User: The target is the UPF0147 protein Nmar_0307, or possibly one domain of it.

Target sequence: MADEQQNKESMKEAIETLNQIIGSNSTPKTIKKSITDLIADLNNEEYSLSVRAANTISLLDDVTQDPNMPSYVRTQLWQAVSKLESIRE

Starting minibinder: MSREKRRLLREIAEKLEIFERVYRRRAPRDPDLRRAMRTLEELVEHGGDRLSERTLERIVAFLAEVLRR

Folding the sequences together gives this model.
């Protein structure tokens, strides 16, 4: 059972978290670029919210494995994943 | 909640508790790691049941690496 309005709110919150990461000086430039591309994918209305969320979760799994990522940025990314993983409930 | 998720969440809680003891004792000024651990504790407490097993496994691996240092 899906609640489309709840999914939209969760997606909005995920994008807000990702934007906070991009705006931080502590976030490496290569990570900022990766996240900028992910936000563009999340806004691509060609696919449903759940498909966009699932794809982004998969890509973020690779990003969060970067050992040079600051620890706080890593946990912020998991916050965004948490919002995306709630889509389709 | 699946049995595997409950196991992973228990392991995360245990490692967070160990971190608090180790971080206090080592009194190194690492505000990035301290902020990260506070954020992770809050995330697990309020949203842990929404995280996938794969994401929980990644969190466990991160905590294990932190504690090895």
């Amino acid at each position: 059972m899906a609640d489309e309005q709840q999914n939209k709110e969760s997606m909005k919150e995920a994008i807000e978290t990702l934007n906070q990461i991009i705006g931080s000086n502590s976030t490496p430039k290569t990570i900022k670029k990766s996240i900028t591309d992910l936000i563009a994918d999340l806004n691509n209305e060609e696919y449903s919210l759940s498909v966009r969320a699932a794809n982004t979760i998969s890509l973020l799994d690779d990003v969060t494995q970067d050992p040079n990522m600051p620890s706080y940025v890593r946990t912020q990314l998991w916050q965004a994943v948490s919002k995306l993983e709630s889509i389709r409930e | 909640m699946s049995r595997e998720k409950r196991r992973l969440l228990r392991e995360i809680a245990e490692k967070l508790e160990i971190f608090e003891r180790v971080y206090r004792r080592r009194a190194p000024r690492d505000p990035d790691l301290r902020r990260a651990m506070r954020t992770l504790e809050e995330l697990v407490e309020h949203g842990g049941d929404r995280l996938s097993e794969r994401t929980l496994e990644r969190i466990v691996a991160f905590l294990a690496e932190v504690l090895r240092r």

Where does the binder sit?

Reply: It lies on a mostly helical surface of the target, with Y72 and W78 providing aromatic rings and D61 and E85 negative charges. The binder faces this site with helices 2 and 3 and the loop between them. All structures and outcomes here are computed predictions rather than measurements.

User: Each round tests one swap in the binder against the best design so far. Does R54→V make it stickier to the target?

Reply: No, it is predicted to be about equally sticky, so R54 stays. This helix 3 arginine forms a salt bridge with target D61, which valine only grazes. Binder R58 also loses its hydrogen bond to target Q65, suggesting that neither interaction is essential here.

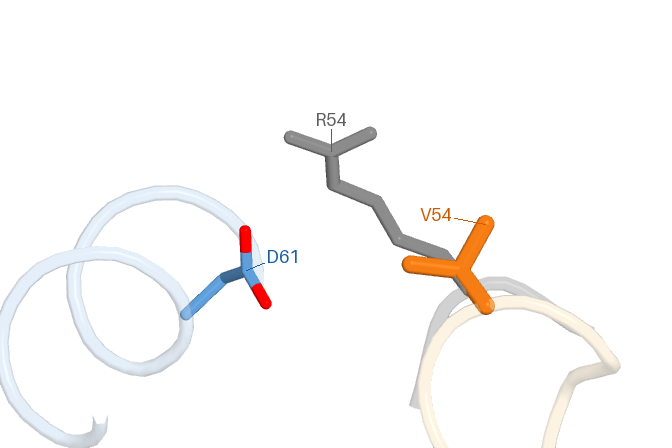
R54→V beside target D61, with the old side chain gray, the new one orange and target residues blue. Only one of the repeated predictions is pictured each time, with dashes for its possible hydrogen bonds; the description keeps to bonds found in a majority of the models.

User: Tell me whether E20→D affects binding.

Reply: It seems to: predicted binding improves, and D20 is carried forward. Neither acid at this helix 1 position keeps in contact with the target. Binder T39 gains packing against target Y72, but the contacts don't explain how a shorter side chain brings that about.

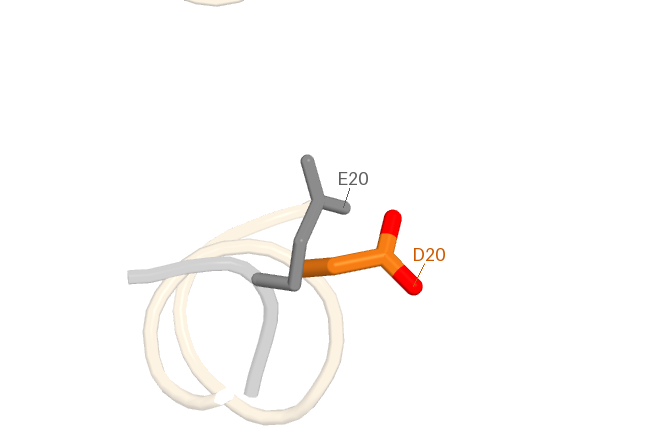
E20→D, with no target residue near enough to draw.

User: Does the L51→Q variant bind more tightly or more loosely than the best design so far?

Reply: Far more loosely, by prediction, so L51 stays. In the loop, leucine rests against target S82. Glutamine adds a hydrogen bond to it, and binder S52 and R58 gain contacts too. However, binder T39 parts from target T75 and Q79, and binder L43 from target W78. The new polar contacts seem a poor trade for that helix 2 packing.

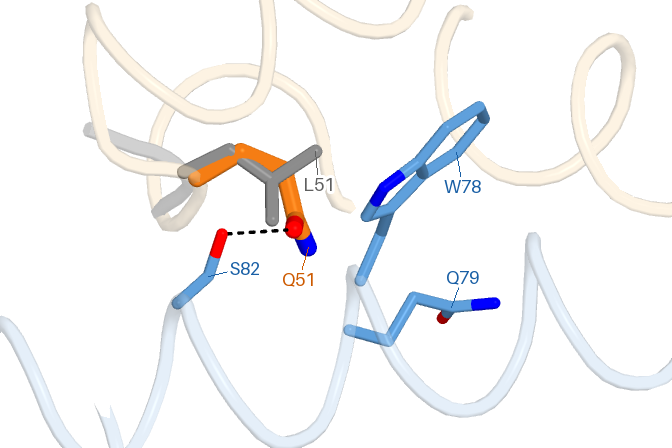
L51→Q near target W78, Q79 and S82, with the old binder laid onto the new pose.

User: Does R35→H hurt binding?

Reply: Yes, it hurts predicted binding and is dropped. From helix 2, both residues lie against target Y72, but with histidine, binder F62 loses contact with target R74. The shorter side chain may subtly change how the binder sits.

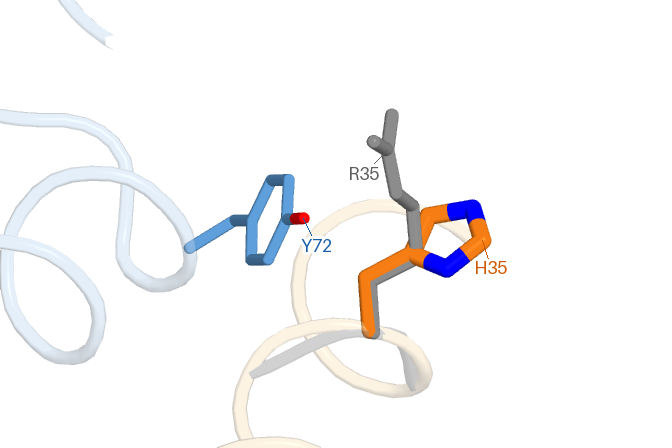
R35→H beside target Y72.

User: What happens to affinity when R58→K is introduced?

Reply: Predicted affinity falls sharply, so R58 stays. This helix 3 arginine pairs with target D61 and lies against target Q65 and W78. Lysine keeps only the salt bridge. Charge alone appears insufficient, and arginine's longer reach and broad, flat tip probably supply the packing.

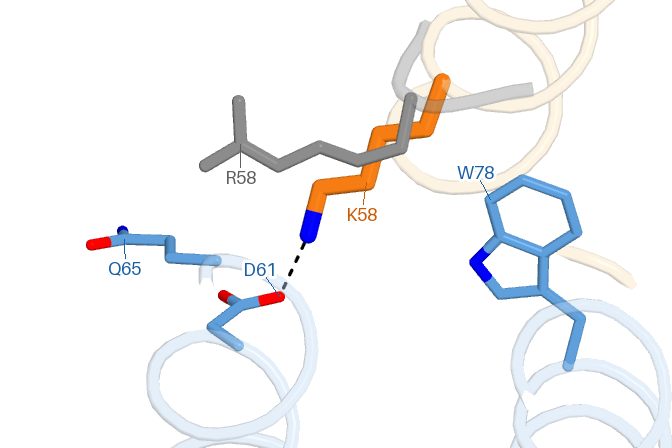
R58→K with target D61, Q65 and W78.

User: Does G47→A make the binder stickier?

Reply: Yes, it is predicted to be stickier, and A47 is kept. Either residue only brushes target S82. Alanine may steady helix 2, since it favors a helix more than glycine does. Binder R50 also no longer sits near target K83, which may ease repulsion between their positive charges.

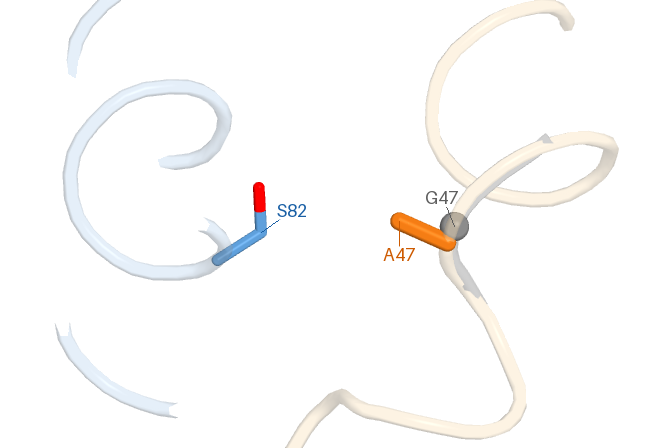
G47→A beside target S82.

User: Tell me whether R50→V affects binding.

Reply: It seems to: modelled binding improves, so V50 joins D20 and A47. At the end of helix 2, arginine makes only glancing contact with target E85 and S86, whereas valine nestles against both. A compact nonpolar side chain apparently fits this spot better than a long, charged one.

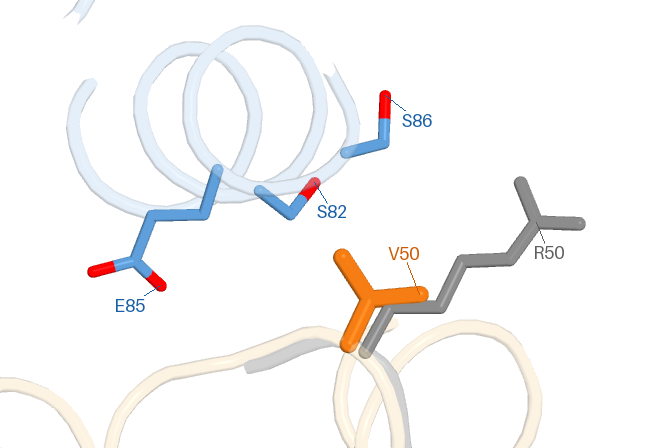
R50→V with target S82, E85 and S86.

User: Is binding tighter or looser with L43→F?

Reply: Much looser in the prediction, so L43 stays. This helix 2 leucine sits against target W78 and Q79. Phenylalanine keeps both and reaches target S82, but binder T39 loses target T75 and Q79, and binder V50 loses target E85. The larger ring may prop the helix away from the surface.

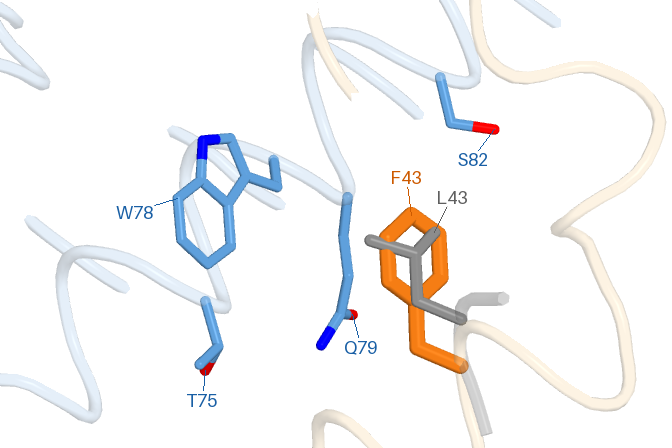
L43→F with target T75, W78, Q79 and S82.

User: Does R54→F hurt binding?

Reply: No, predicted binding is essentially unchanged, and the swap is not adopted. Phenylalanine still leans on target D61 but cannot form a salt bridge. As in the round with valine here, that charge pair looks dispensable.

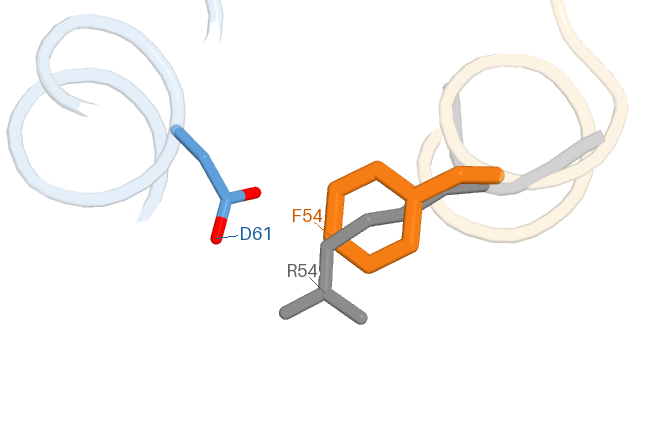
R54→F beside target D61.

User: What happens to affinity with R26→K?

Reply: Computed affinity holds steady, and R26 remains. Neither residue makes lasting contact with the target from helix 1, and the swap preserves the positive charge, which is consistent with so little change.

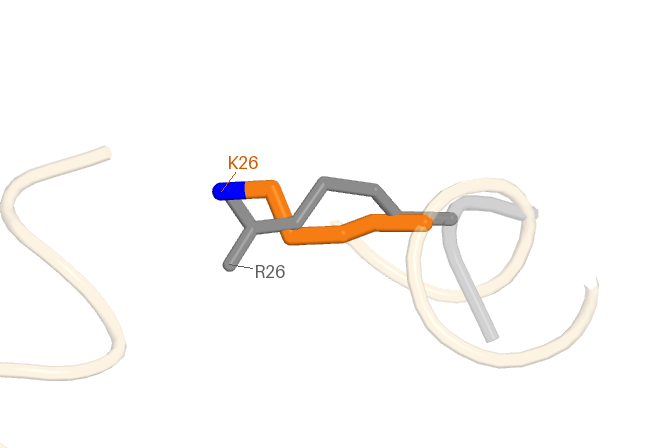
R26→K, with no target residue within drawing range.

User: Does R35→E make the binder stickier?

Reply: No, it is predicted to be far less sticky, so R35 stays. In the best design so far, arginine both presses against target Y72 and hydrogen bonds to it. Glutamate keeps the packing but loses the bond and reverses the charge. Together with histidine's result, this suggests that merely touching the ring is not enough.

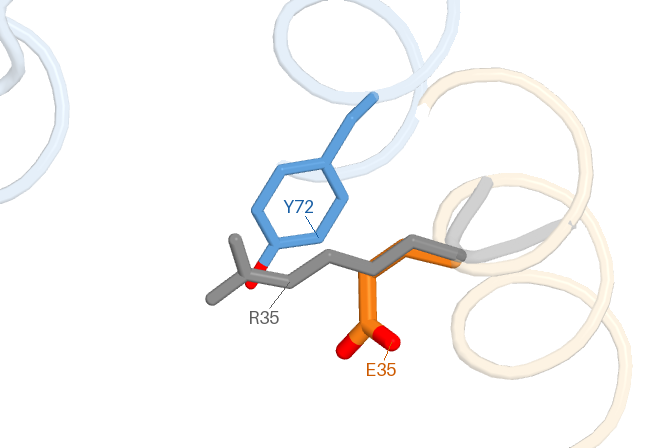
R35→E beside target Y72.

User: Tell me whether V50→L affects binding.

Reply: It seems to: predicted binding weakens, and V50 is retained. Leucine still meets target S86 but gives up valine's contact with target E85. Both side chains are nonpolar, so shape probably matters, with valine's branch close to the backbone fitting more snugly.

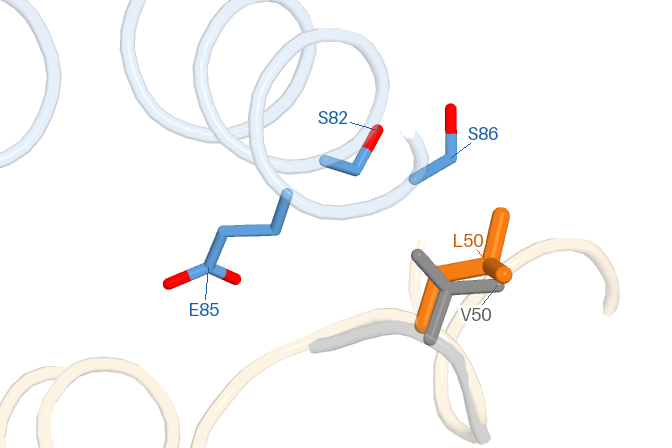
V50→L with target S82, E85 and S86.

User: Does the L40→F variant bind more tightly or more loosely?

Reply: Far more loosely, as modelled, so L40 stays. Both residues touch target W78 from helix 2, and the losses come elsewhere: binder T39, R58 and F62 separate from target Q79, W78 and S71, respectively. As at binder position 43, extra bulk seems to disturb the surrounding fit.

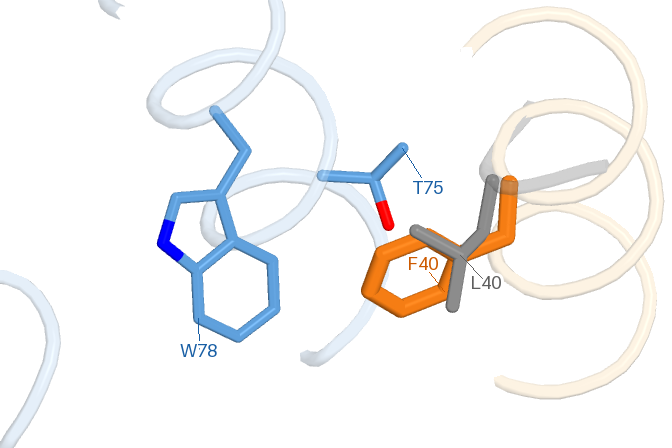
L40→F with target T75 and W78.

User: Does R29→G hurt binding?

Reply: No, binding is predicted to be about the same, and R29 remains. Neither residue at this helix 1 position engages the target consistently. Glycine can loosen a helix, but no such cost is evident here.

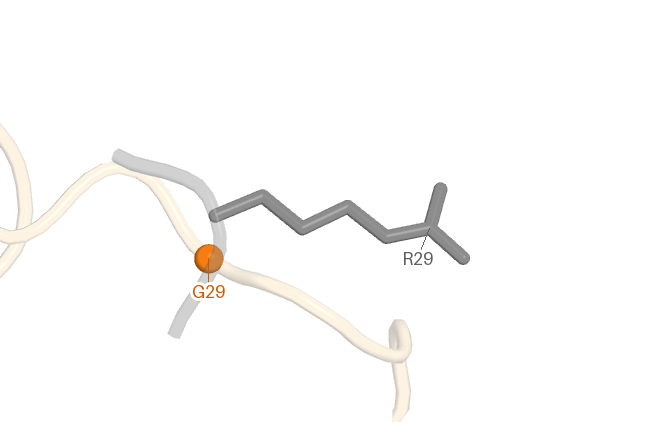
R29→G, with no target residue close enough to show.

User: What happens to affinity when A36→E is introduced?

Reply: Predicted affinity falls steeply, so A36 stays. This small helix 2 residue tucks against target S71 and Y72. The glutamate variant cannot be placed reliably on the target, so its contacts are unknown. There is plausibly too little room for a long, charged side chain.

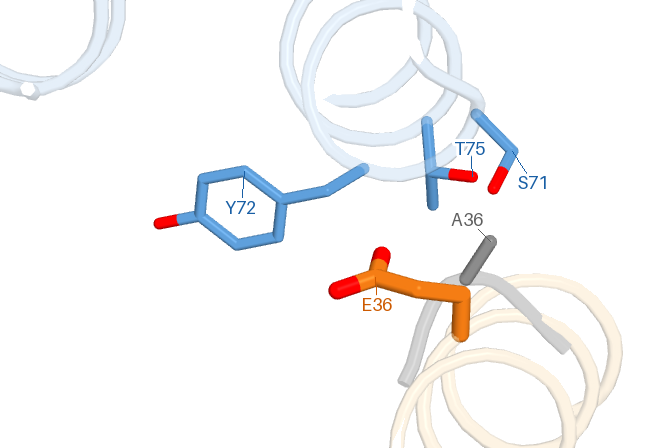
A36→E with target S71, Y72 and T75.

User: Does F62→S make the binder stickier?

Reply: No, the prediction makes it much less sticky, and F62 stays. From helix 3, the ring spans target S71, R74 and W78, of which serine keeps only W78. Binder A36 gains a backbone hydrogen bond to target T75, but that apparently cannot replace the lost packing.

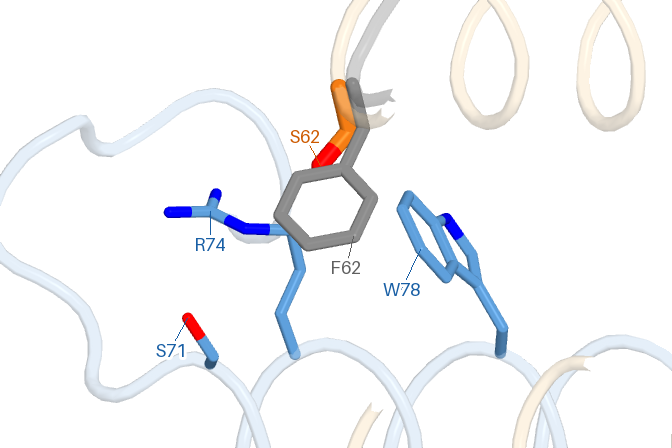
F62→S with target S71, R74 and W78.

User: Tell me whether D32→T affects binding.

Reply: It seems to: computed binding weakens greatly, so D32 stays. This helix 2 aspartate sits against target P70 and S71 and hydrogen bonds to the backbone of target S71 and Y72. Threonine merely skims target Y72. Aspartate suits the exposed backbone NH groups at the start of a helix, so it probably caps the target's helix in a way that threonine does not.

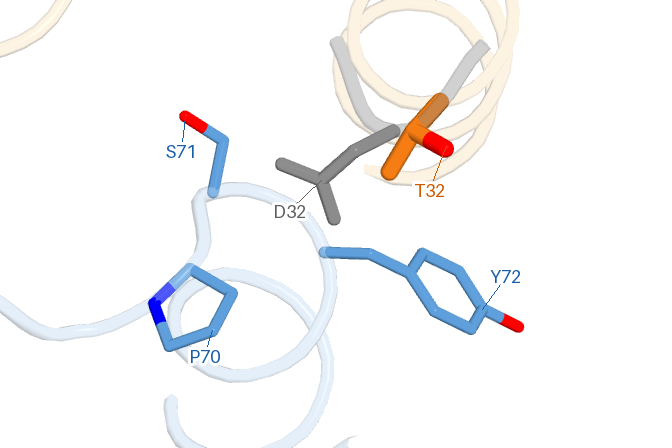
D32→T with target P70, S71 and Y72.

User: Is binding tighter or looser with F62→M?

Reply: It is predicted to be far looser, so F62 stays again. Methionine preserves the contacts with target S71 and W78 but loses target R74, as serine does. Being nonpolar seems insufficient here, and a broad, rigid ring may be needed to cover the whole patch.

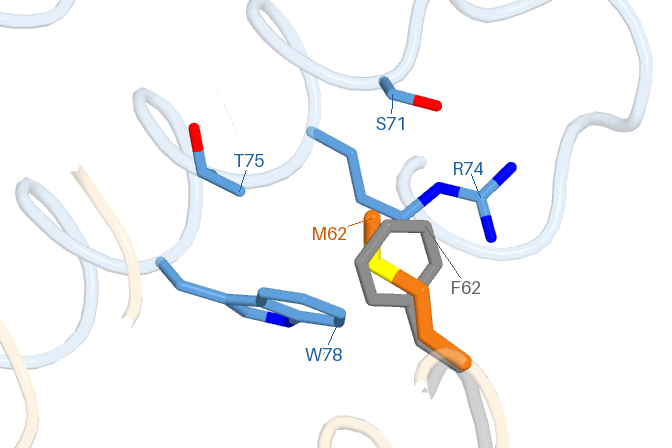
F62→M with target S71, R74, T75 and W78.

User: Does S52→V hurt binding?

Reply: Yes, it badly hurts predicted binding and is dropped. This loop serine hydrogen bonds to target E85 through both its backbone and its side chain. The valine variant has no dependable modelled position, so the cause is uncertain. Valine lacks the hydroxyl, and its branching may also distort the loop.

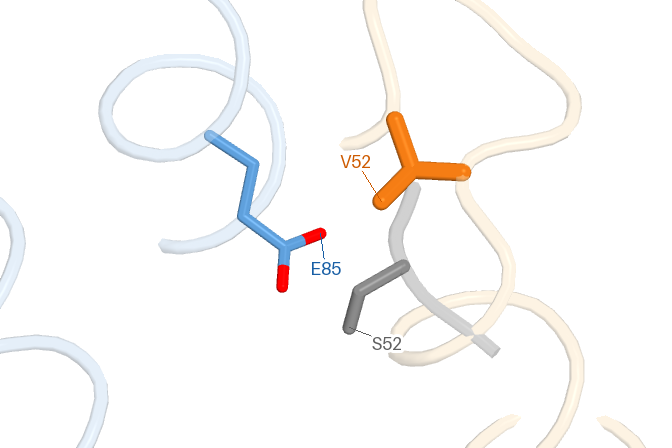
S52→V beside target E85, with the variant laid onto the earlier design's pose.

User: Which design comes out best overall?

Reply: The one carrying E20→D, G47→A and R50→V. It is predicted to bind far better than the starting design, and its interface is modelled with confidence.

Final sequence: MSREKRRLLREIAEKLEIFDRVYRRRAPRDPDLRRAMRTLEELVEHAGDVLSERTLERIVAFLAEVLRR

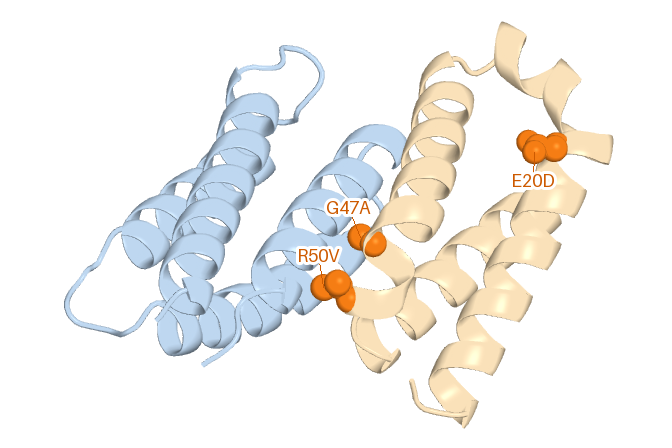
The final complex, with the target pale blue, the binder pale orange and the side chains changed by E20→D, G47→A and R50→V as orange spheres.

User: What does this target want from a binder?

Reply: The predictions favor closely fitted packing around target W78, with leucines at binder positions 40 and 43, arginine at 58 and an aromatic ring at 62. Binder T39, T55 and I59 also line the interface, though no round varies them.

Around target S71 and Y72, they favor a binder with aspartate at 32 to bond with the backbone, arginine at 35 and a small alanine at 36. Toward target S82, E85 and S86, they favor compact valine at binder position 50, leucine at 51 and hydrogen-bonding serine at 52. Binder D20 and A47 appear to help indirectly, while positions 26, 29 and 54 tolerate the swaps tried.

In the binder, the predictions argue against added bulk at 40, 43 or 50, a long acid at 35 or 36, and losing the ring at 62 or the hydrogen bonds at 32 and 52. They also caution against treating lysine as a stand-in for R58, or adding polar contacts at the expense of existing packing.